Shaping a minibinder against bacterioferritin

An exposed phenylalanine sits on a helix of the target, bacterioferritin from Actinomycetota, amid a hydrophobic surface bordered by loops and acidic side chains. The binder is a 79-residue minibinder with three helices. All structures and binding effects described here are computed predictions, and none is a laboratory measurement.

Target sequence: MNGDPRIIEMLNESLTAELTAVNQYFIASKMADDWSYSKLAKEYYDESIDEMKHAETIIDRILFLDGVPNMQRLFPVEVGESLIEQFQLNYEMEKRAVLRYRAGSALCHEASDPGTRNLLEALLKSEEHHVDDAEAELANLDQIGEKLWLAKWV

Starting binder: SEEAERQIKEAFRALRRAHRRLRRAEREGASEEEIERLRREFHRYARRFFVLHLRQQGFQEGLSEEEREEAFEELERSQ

Each mutant is compared with the reference, the best design up to that point. Substitutions are always in the binder, and target residues are marked as such.

1. Binder E61, in the loop after helix 2, has no steady contact with the target. How would you characterise the binding outcome of E61S?

Result: Predicted binding is greatly improved, and this mutant becomes the reference. S61 rests against target I59, the backbone of binder G62 hydrogen-bonds to target D60, and binder L63 meets target I59 and L63, although binder Q60 leaves I59. Removing a negative charge near target E56 and D60 probably lets the loop settle closer.

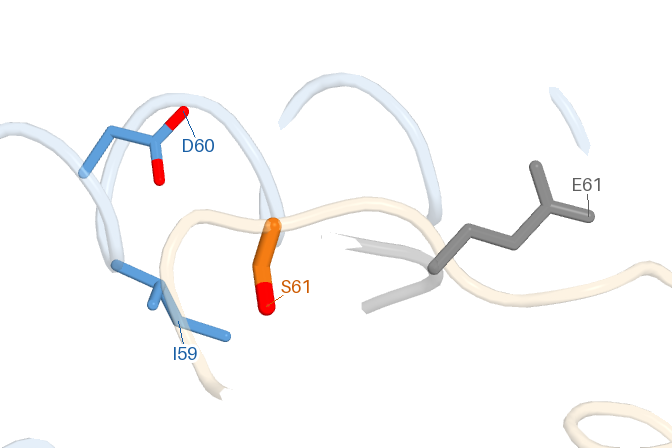
E61S near target I59 and D60, with the earlier binder laid onto the new pose, the old side chain gray, the new one orange and target residues blue. Here and below, any dashes link polar atoms that lie close in one sampled model; the text follows the consensus of the predictions, so the two can differ.

2. In helix 1, binder H19 touches target V79 and hydrogen-bonds to its backbone. In helix 3, binder L75 lies against target Q72, R73 and L74. Does H19N+L75S leave the predicted affinity intact?

Result: No, predicted affinity drops sharply. N19 keeps the contacts with target V79 and adds a hydrogen bond to the backbone of target G80, but S75 holds no steady contact. Losing the leucine's hydrophobic packing seems the likelier cause, though neither substitution is tested alone.

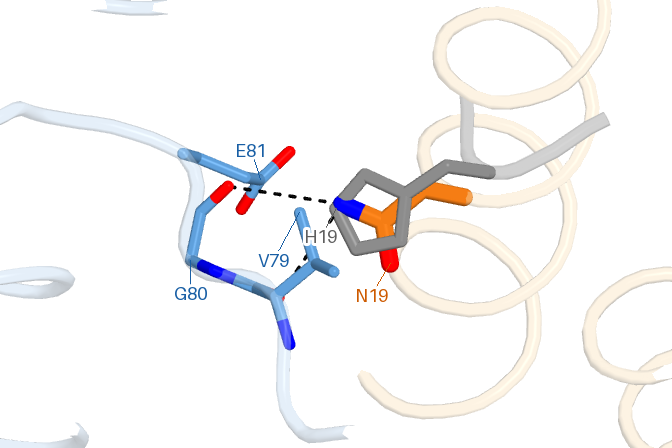
H19N beside target V79, G80 and E81.

3. Binder R16, in helix 1, forms a salt bridge with target D34. Is the R16K mutant predicted to bind the target more strongly?

Result: No, it appears comparable, and R16 stays. K16 preserves the salt bridge and lies against target M31 and D34, which suggests that either positive side chain serves here.

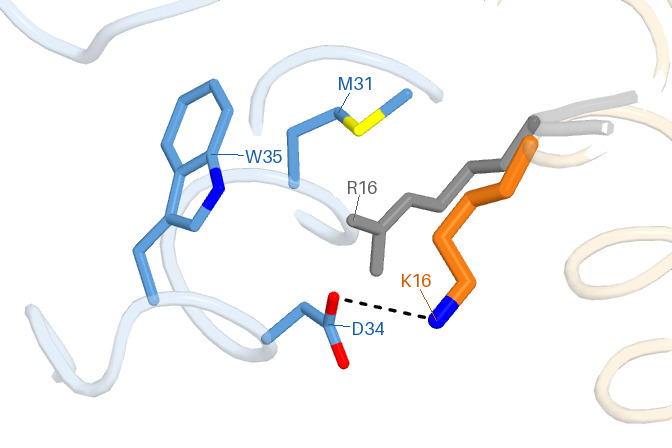
R16K with target M31, D34 and W35.

4. Binder R27, in helix 1, forms a salt bridge with target E81, and the backbone of binder loop residue Q60 hydrogen-bonds to target E56. Does R27E+Q60D improve predicted binding, or is it a liability?

Result: It is a large predicted liability. Neither new residue keeps a steady contact, and the hydrogen bond from binder G62 to target D60 also disappears. Both substitutions bring negative charge toward acidic parts of the target, so repulsion is plausible at either position.

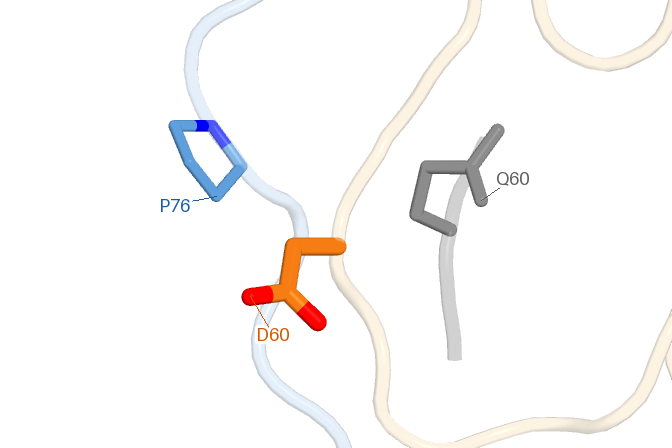
Q60D with target P76, the earlier binder laid onto the new pose.

5. Binder G62 hydrogen-bonds through its backbone to target D60, while binder L75 covers target Q72, R73 and L74. Would G62V+L75E be expected to bind less well than the reference?

Result: Yes, far less well in the prediction. V62 touches target M71 in place of the bond to D60, E75 has no lasting partner, and neighbouring loop contacts fall away. Valine may restrict a backbone shape that glycine allows, and glutamate is probably a poor replacement for a hydrophobic contact. Their shares of the loss cannot be separated.

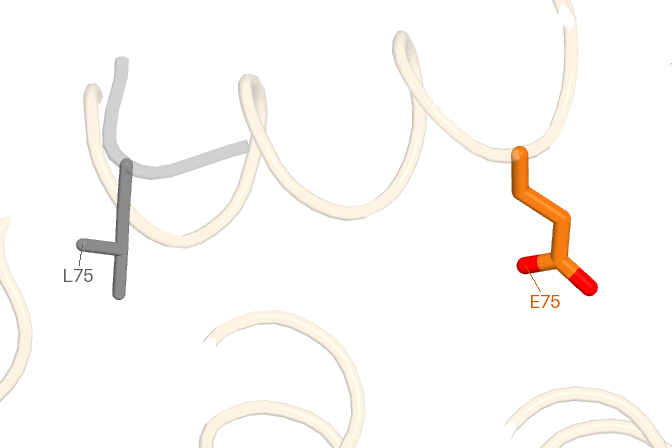
L75E, with the earlier binder laid onto the new pose.

6. In helix 2, binder R47 only grazes target N23 and L74, and binder L54 rests on target M52. Would you expect R47V+L54F to destabilise the complex?

Result: No, predicted stability stays about the same, and neither substitution is kept. V47 remains peripheral. F54 reaches target L19 and M71 as well as M52, but binder F59 loses target M71 and binder H43 loses target P76. The gains and losses may simply cancel.

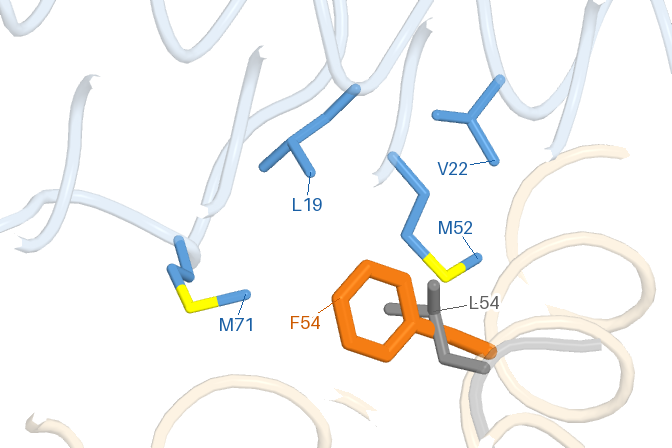
L54F among target L19, V22, M52 and M71.

7. Binder Q60 holds target E56 through a backbone hydrogen bond. What binding outcome would you predict for Q60N?

Result: Predicted binding is essentially unchanged, so Q60 remains. N60 makes the same bond, presumably because the main chain supplies it and a shorter neutral side chain leaves it undisturbed.

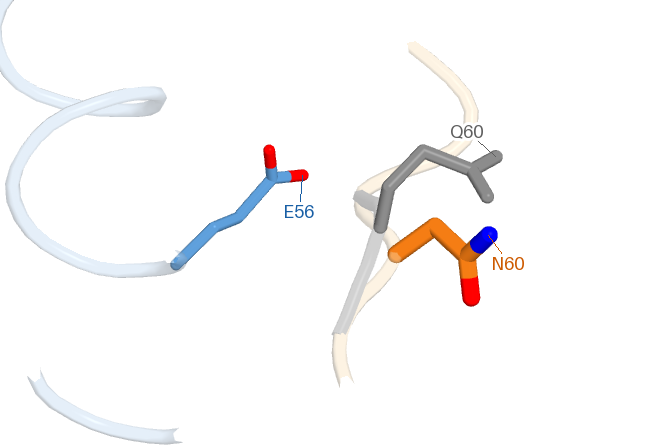
Q60N next to target E56.

8. Binder F49, in helix 2, lies across target F26, I27 and K30. Binder E74, in helix 3, touches and hydrogen-bonds to target Q72. Does F49L+E74F leave the predicted affinity intact?

Result: Predicted affinity actually increases, and both substitutions join E61S in the reference. L49 touches only target F26, and F74 leans on target Q72 without the hydrogen bond. Binder F50 gains a backbone hydrogen bond to target N23, and binder F12 reaches target D34. A smaller residue at 49 may seat helix 2 better, or removing an acid at 74 may suit this acidic target, but neither is tested alone.

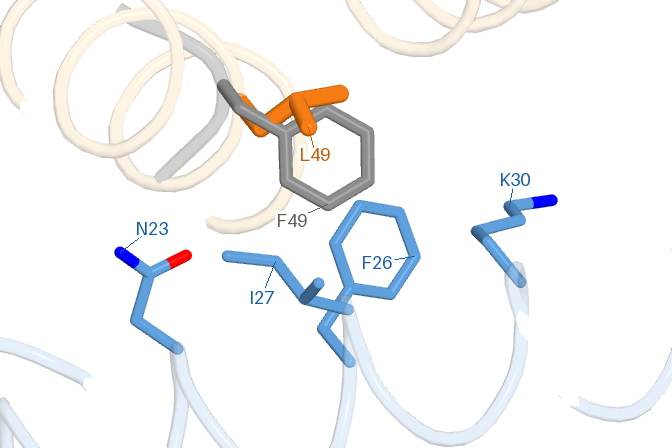
F49L with target N23, F26, I27 and K30.

9. Binder Q57, in helix 2, hydrogen-bonds to target Y45 and lies against target I49 and M52. Is the Q57L mutant predicted to bind more strongly?

Result: No, it appears comparable and is not carried forward. L57 retains the contacts with target I49 and M52 but cannot form the hydrogen bond. That bond may contribute little, or the more hydrophobic side chain may make up for it.

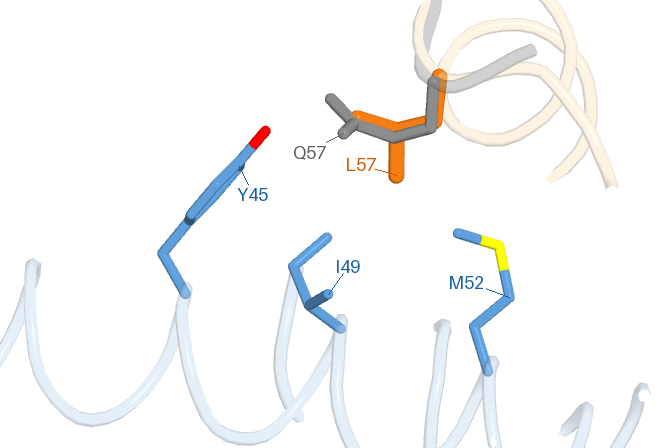
Q57L beside target Y45, I49 and M52.

10. In helix 2, binder F42 contacts target V77 and V79, and the backbone of binder A46 hydrogen-bonds to target N23. Does F42W+A46L improve predicted binding, or is it a liability?

Result: It is a predicted liability. L46 keeps its backbone bond and reaches target V77, but W42 retains only target V79. Binder H43 loses target P76, and binder F50 loses its bond to target N23. Enlarging two residues a helical turn apart probably crowds this part of the interface.

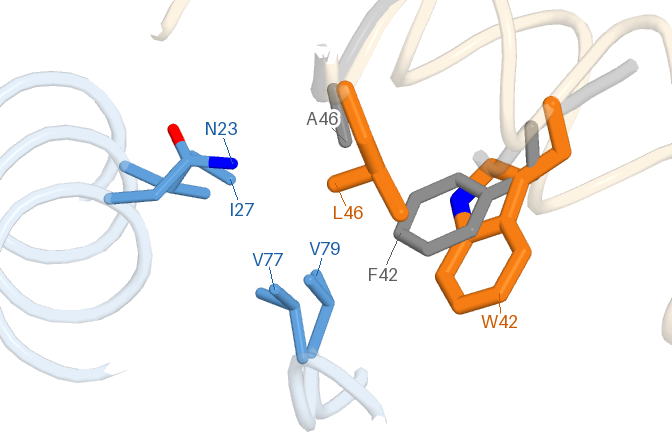
A46L and F42W with target N23, I27, V77 and V79.

11. Binder F50 nestles among target L19, V22, N23 and L74, with a backbone hydrogen bond to N23, while binder F74 touches target Q72. Would F50W+F74T be expected to bind less well than the reference?

Result: Yes, it is predicted to bind less well. W50 keeps the same neighbours but now hydrogen-bonds to the backbone of target L19 instead of N23, and T74 still touches target Q72. These contacts do not clearly explain the decline. Tryptophan may fit awkwardly, or threonine may bury less surface.

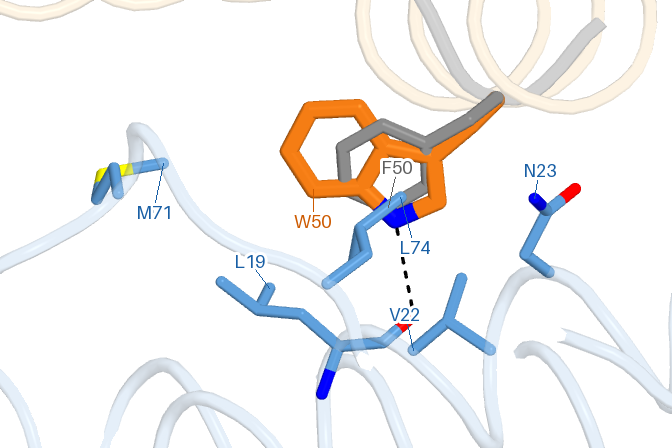
F50W among target L19, V22, N23, M71 and L74.

12. Binder F59, in the loop, sits against target M52, A55, E56, I59 and M71. Would you expect F59N to destabilise the complex?

Result: Yes, the modelled complex is strongly destabilised. N59 makes no steady contact, and binder Q60, S61 and G62 lose their respective holds on target E56, I59 and D60. This single substitution suggests that the ring anchors the loop in a largely hydrophobic patch, which a small polar amide cannot fill.

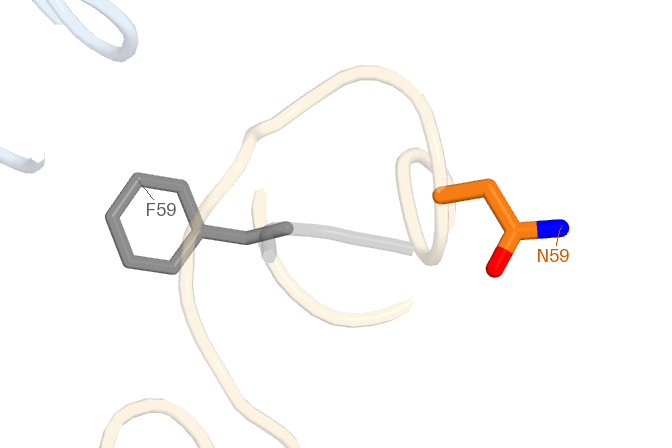
F59N, with the earlier binder laid onto the new pose.

13. Binder F50 contacts target L19, V22, N23 and L74, and its backbone bonds to N23. How would you characterise the binding outcome of F50L?

Result: Predicted binding is about the same, and F50 stays. L50 gives up target L19 and the backbone bond but still meets target V22, N23 and L74. A medium-sized hydrophobic side chain appears sufficient here, and the backbone bond looks dispensable.

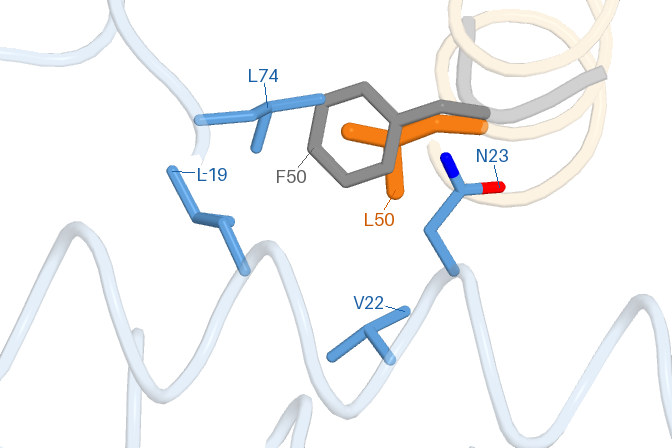
F50L with target L19, V22, N23 and L74.

14. Binder H19 touches target V79 and G80 and hydrogen-bonds to the V79 backbone, while binder S61 rests on target I59. Does H19W+S61E leave the predicted affinity intact?

Result: No, predicted affinity falls steeply. W19 touches target V79 without the hydrogen bond, and E61 has no stable partner. The salt bridges from binder R23 to target E85 and from binder R27 to target E81 are lost too. Restoring glutamate probably hurts, given the effect of E61S alone, and the bulky tryptophan may also disturb helix 1.

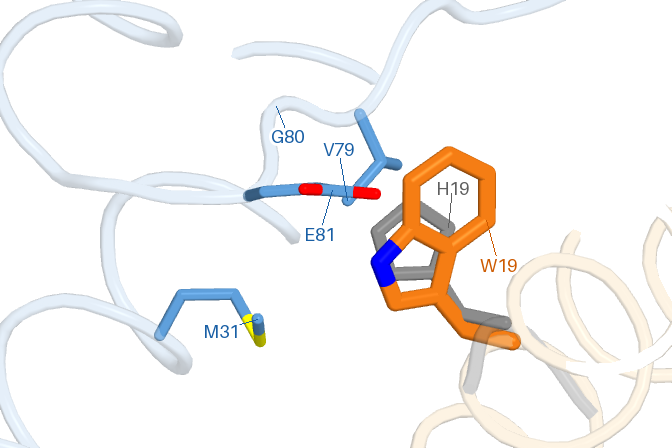
H19W near target M31, V79, G80 and E81.

15. Binder Q57 lies along target I49 and M52 and hydrogen-bonds to target Y45. Is the Q57K mutant predicted to bind more strongly?

Result: No, it appears comparable, and the reference stands. K57 loses the hydrogen bond yet keeps both packing partners, while binder H53 picks up target Y45. Glutamine, leucine and lysine fare alike, probably because each offers a stretch of hydrocarbon to this surface.

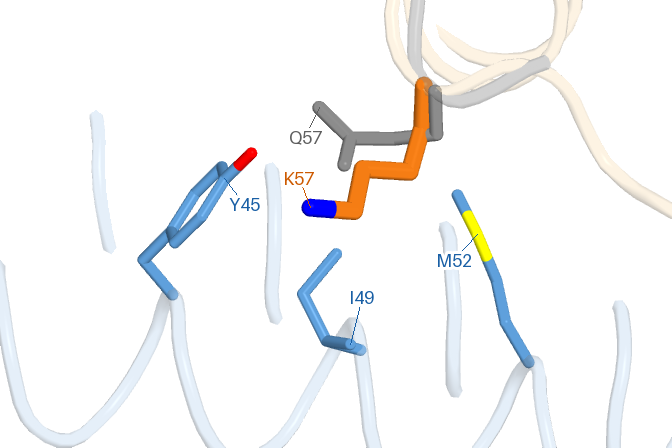
Q57K beside target Y45, I49 and M52.

16. In the reference, binder L75 touches target Q72 and L74. Does L75Y improve predicted binding, or is it a liability?

Result: Neither; it is predicted to be neutral, and L75 stays. Y75 lies against target M71 and L74 and hydrogen-bonds to the M71 backbone, while binder F59 loses its contact with that methionine. Tyrosine seems to preserve the packing that serine and glutamate lack, without a net gain.

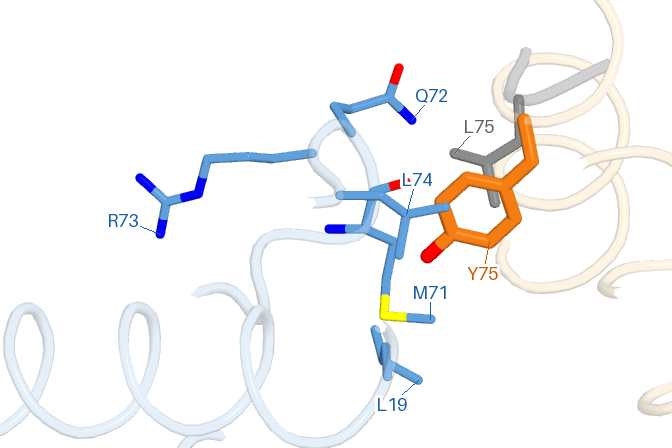
L75Y with target L19, M71, Q72, R73 and L74.

17. Binder E70, in helix 3, only brushes target Q72. Would you expect E70D to destabilise the complex?

Result: No, predicted stability stays about the same, and E70 is retained. D70 makes equally little contact with target Q72. Shortening a peripheral side chain while keeping its charge probably changes little at the interface.

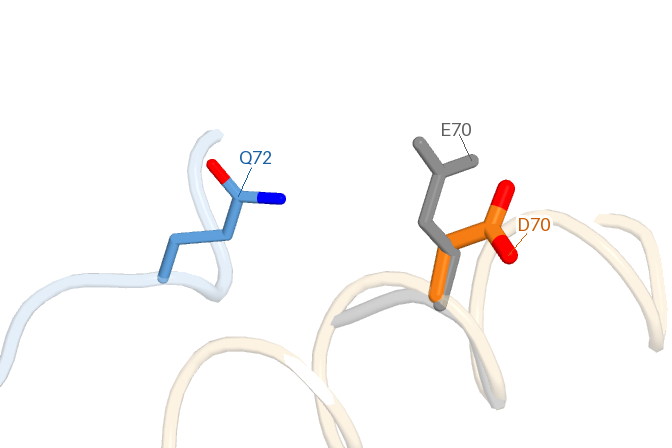
E70D near target Q72.

The best design overall is mutant 8, which carries F49L+E61S+E74F. It is predicted to bind far better than the starting binder, and its interface is modelled with confidence.

Final binder: SEEAERQIKEAFRALRRAHRRLRRAEREGASEEEIERLRREFHRYARRLFVLHLRQQGFQSGLSEEEREEAFEFLERSQ

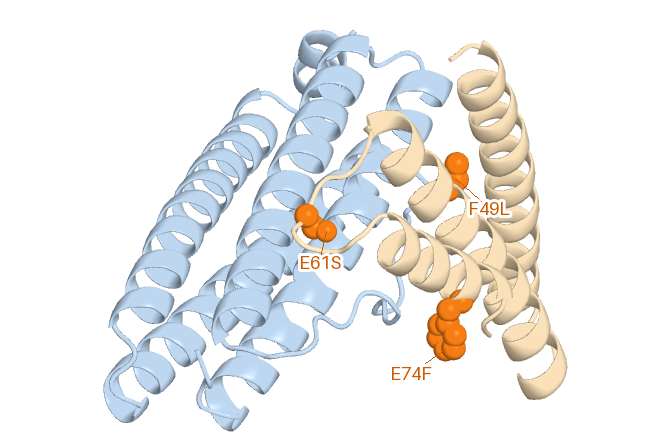
The whole final complex, with the target pale blue, the binder pale orange and the side chains that differ from the start as orange spheres.

What does this target want from a binder? The predictions favor, most clearly, a well-seated loop after helix 2. Binder F59 supplies a large hydrophobic anchor near target M52, I59 and M71, and a small neutral serine at 61 accompanies backbone hydrogen bonds to target E56 and D60. Position 60 accepts glutamine or asparagine, and glycine is the safer choice at 62.

Along the helices, the predictions favor hydrophobic side chains of fitting size: phenylalanine or leucine at binder position 50, leucine or tyrosine at 75, and L49 together with F74. The best design also pairs binder R16, R23 and R27 with target D34, E81 and E85, with lysine serving equally at 16, and keeps binder H19 bonded to the backbone of target V79. Binder positions 57 and 70 tolerate the replacements tried.

The clearest things to avoid are a small polar residue at binder position 59 and glutamate at 61. Evidence from paired substitutions also argues, less directly, against acids at 27 and 60, serine or glutamate at 75, extra bulk at both 42 and 46, and F50W combined with F74T.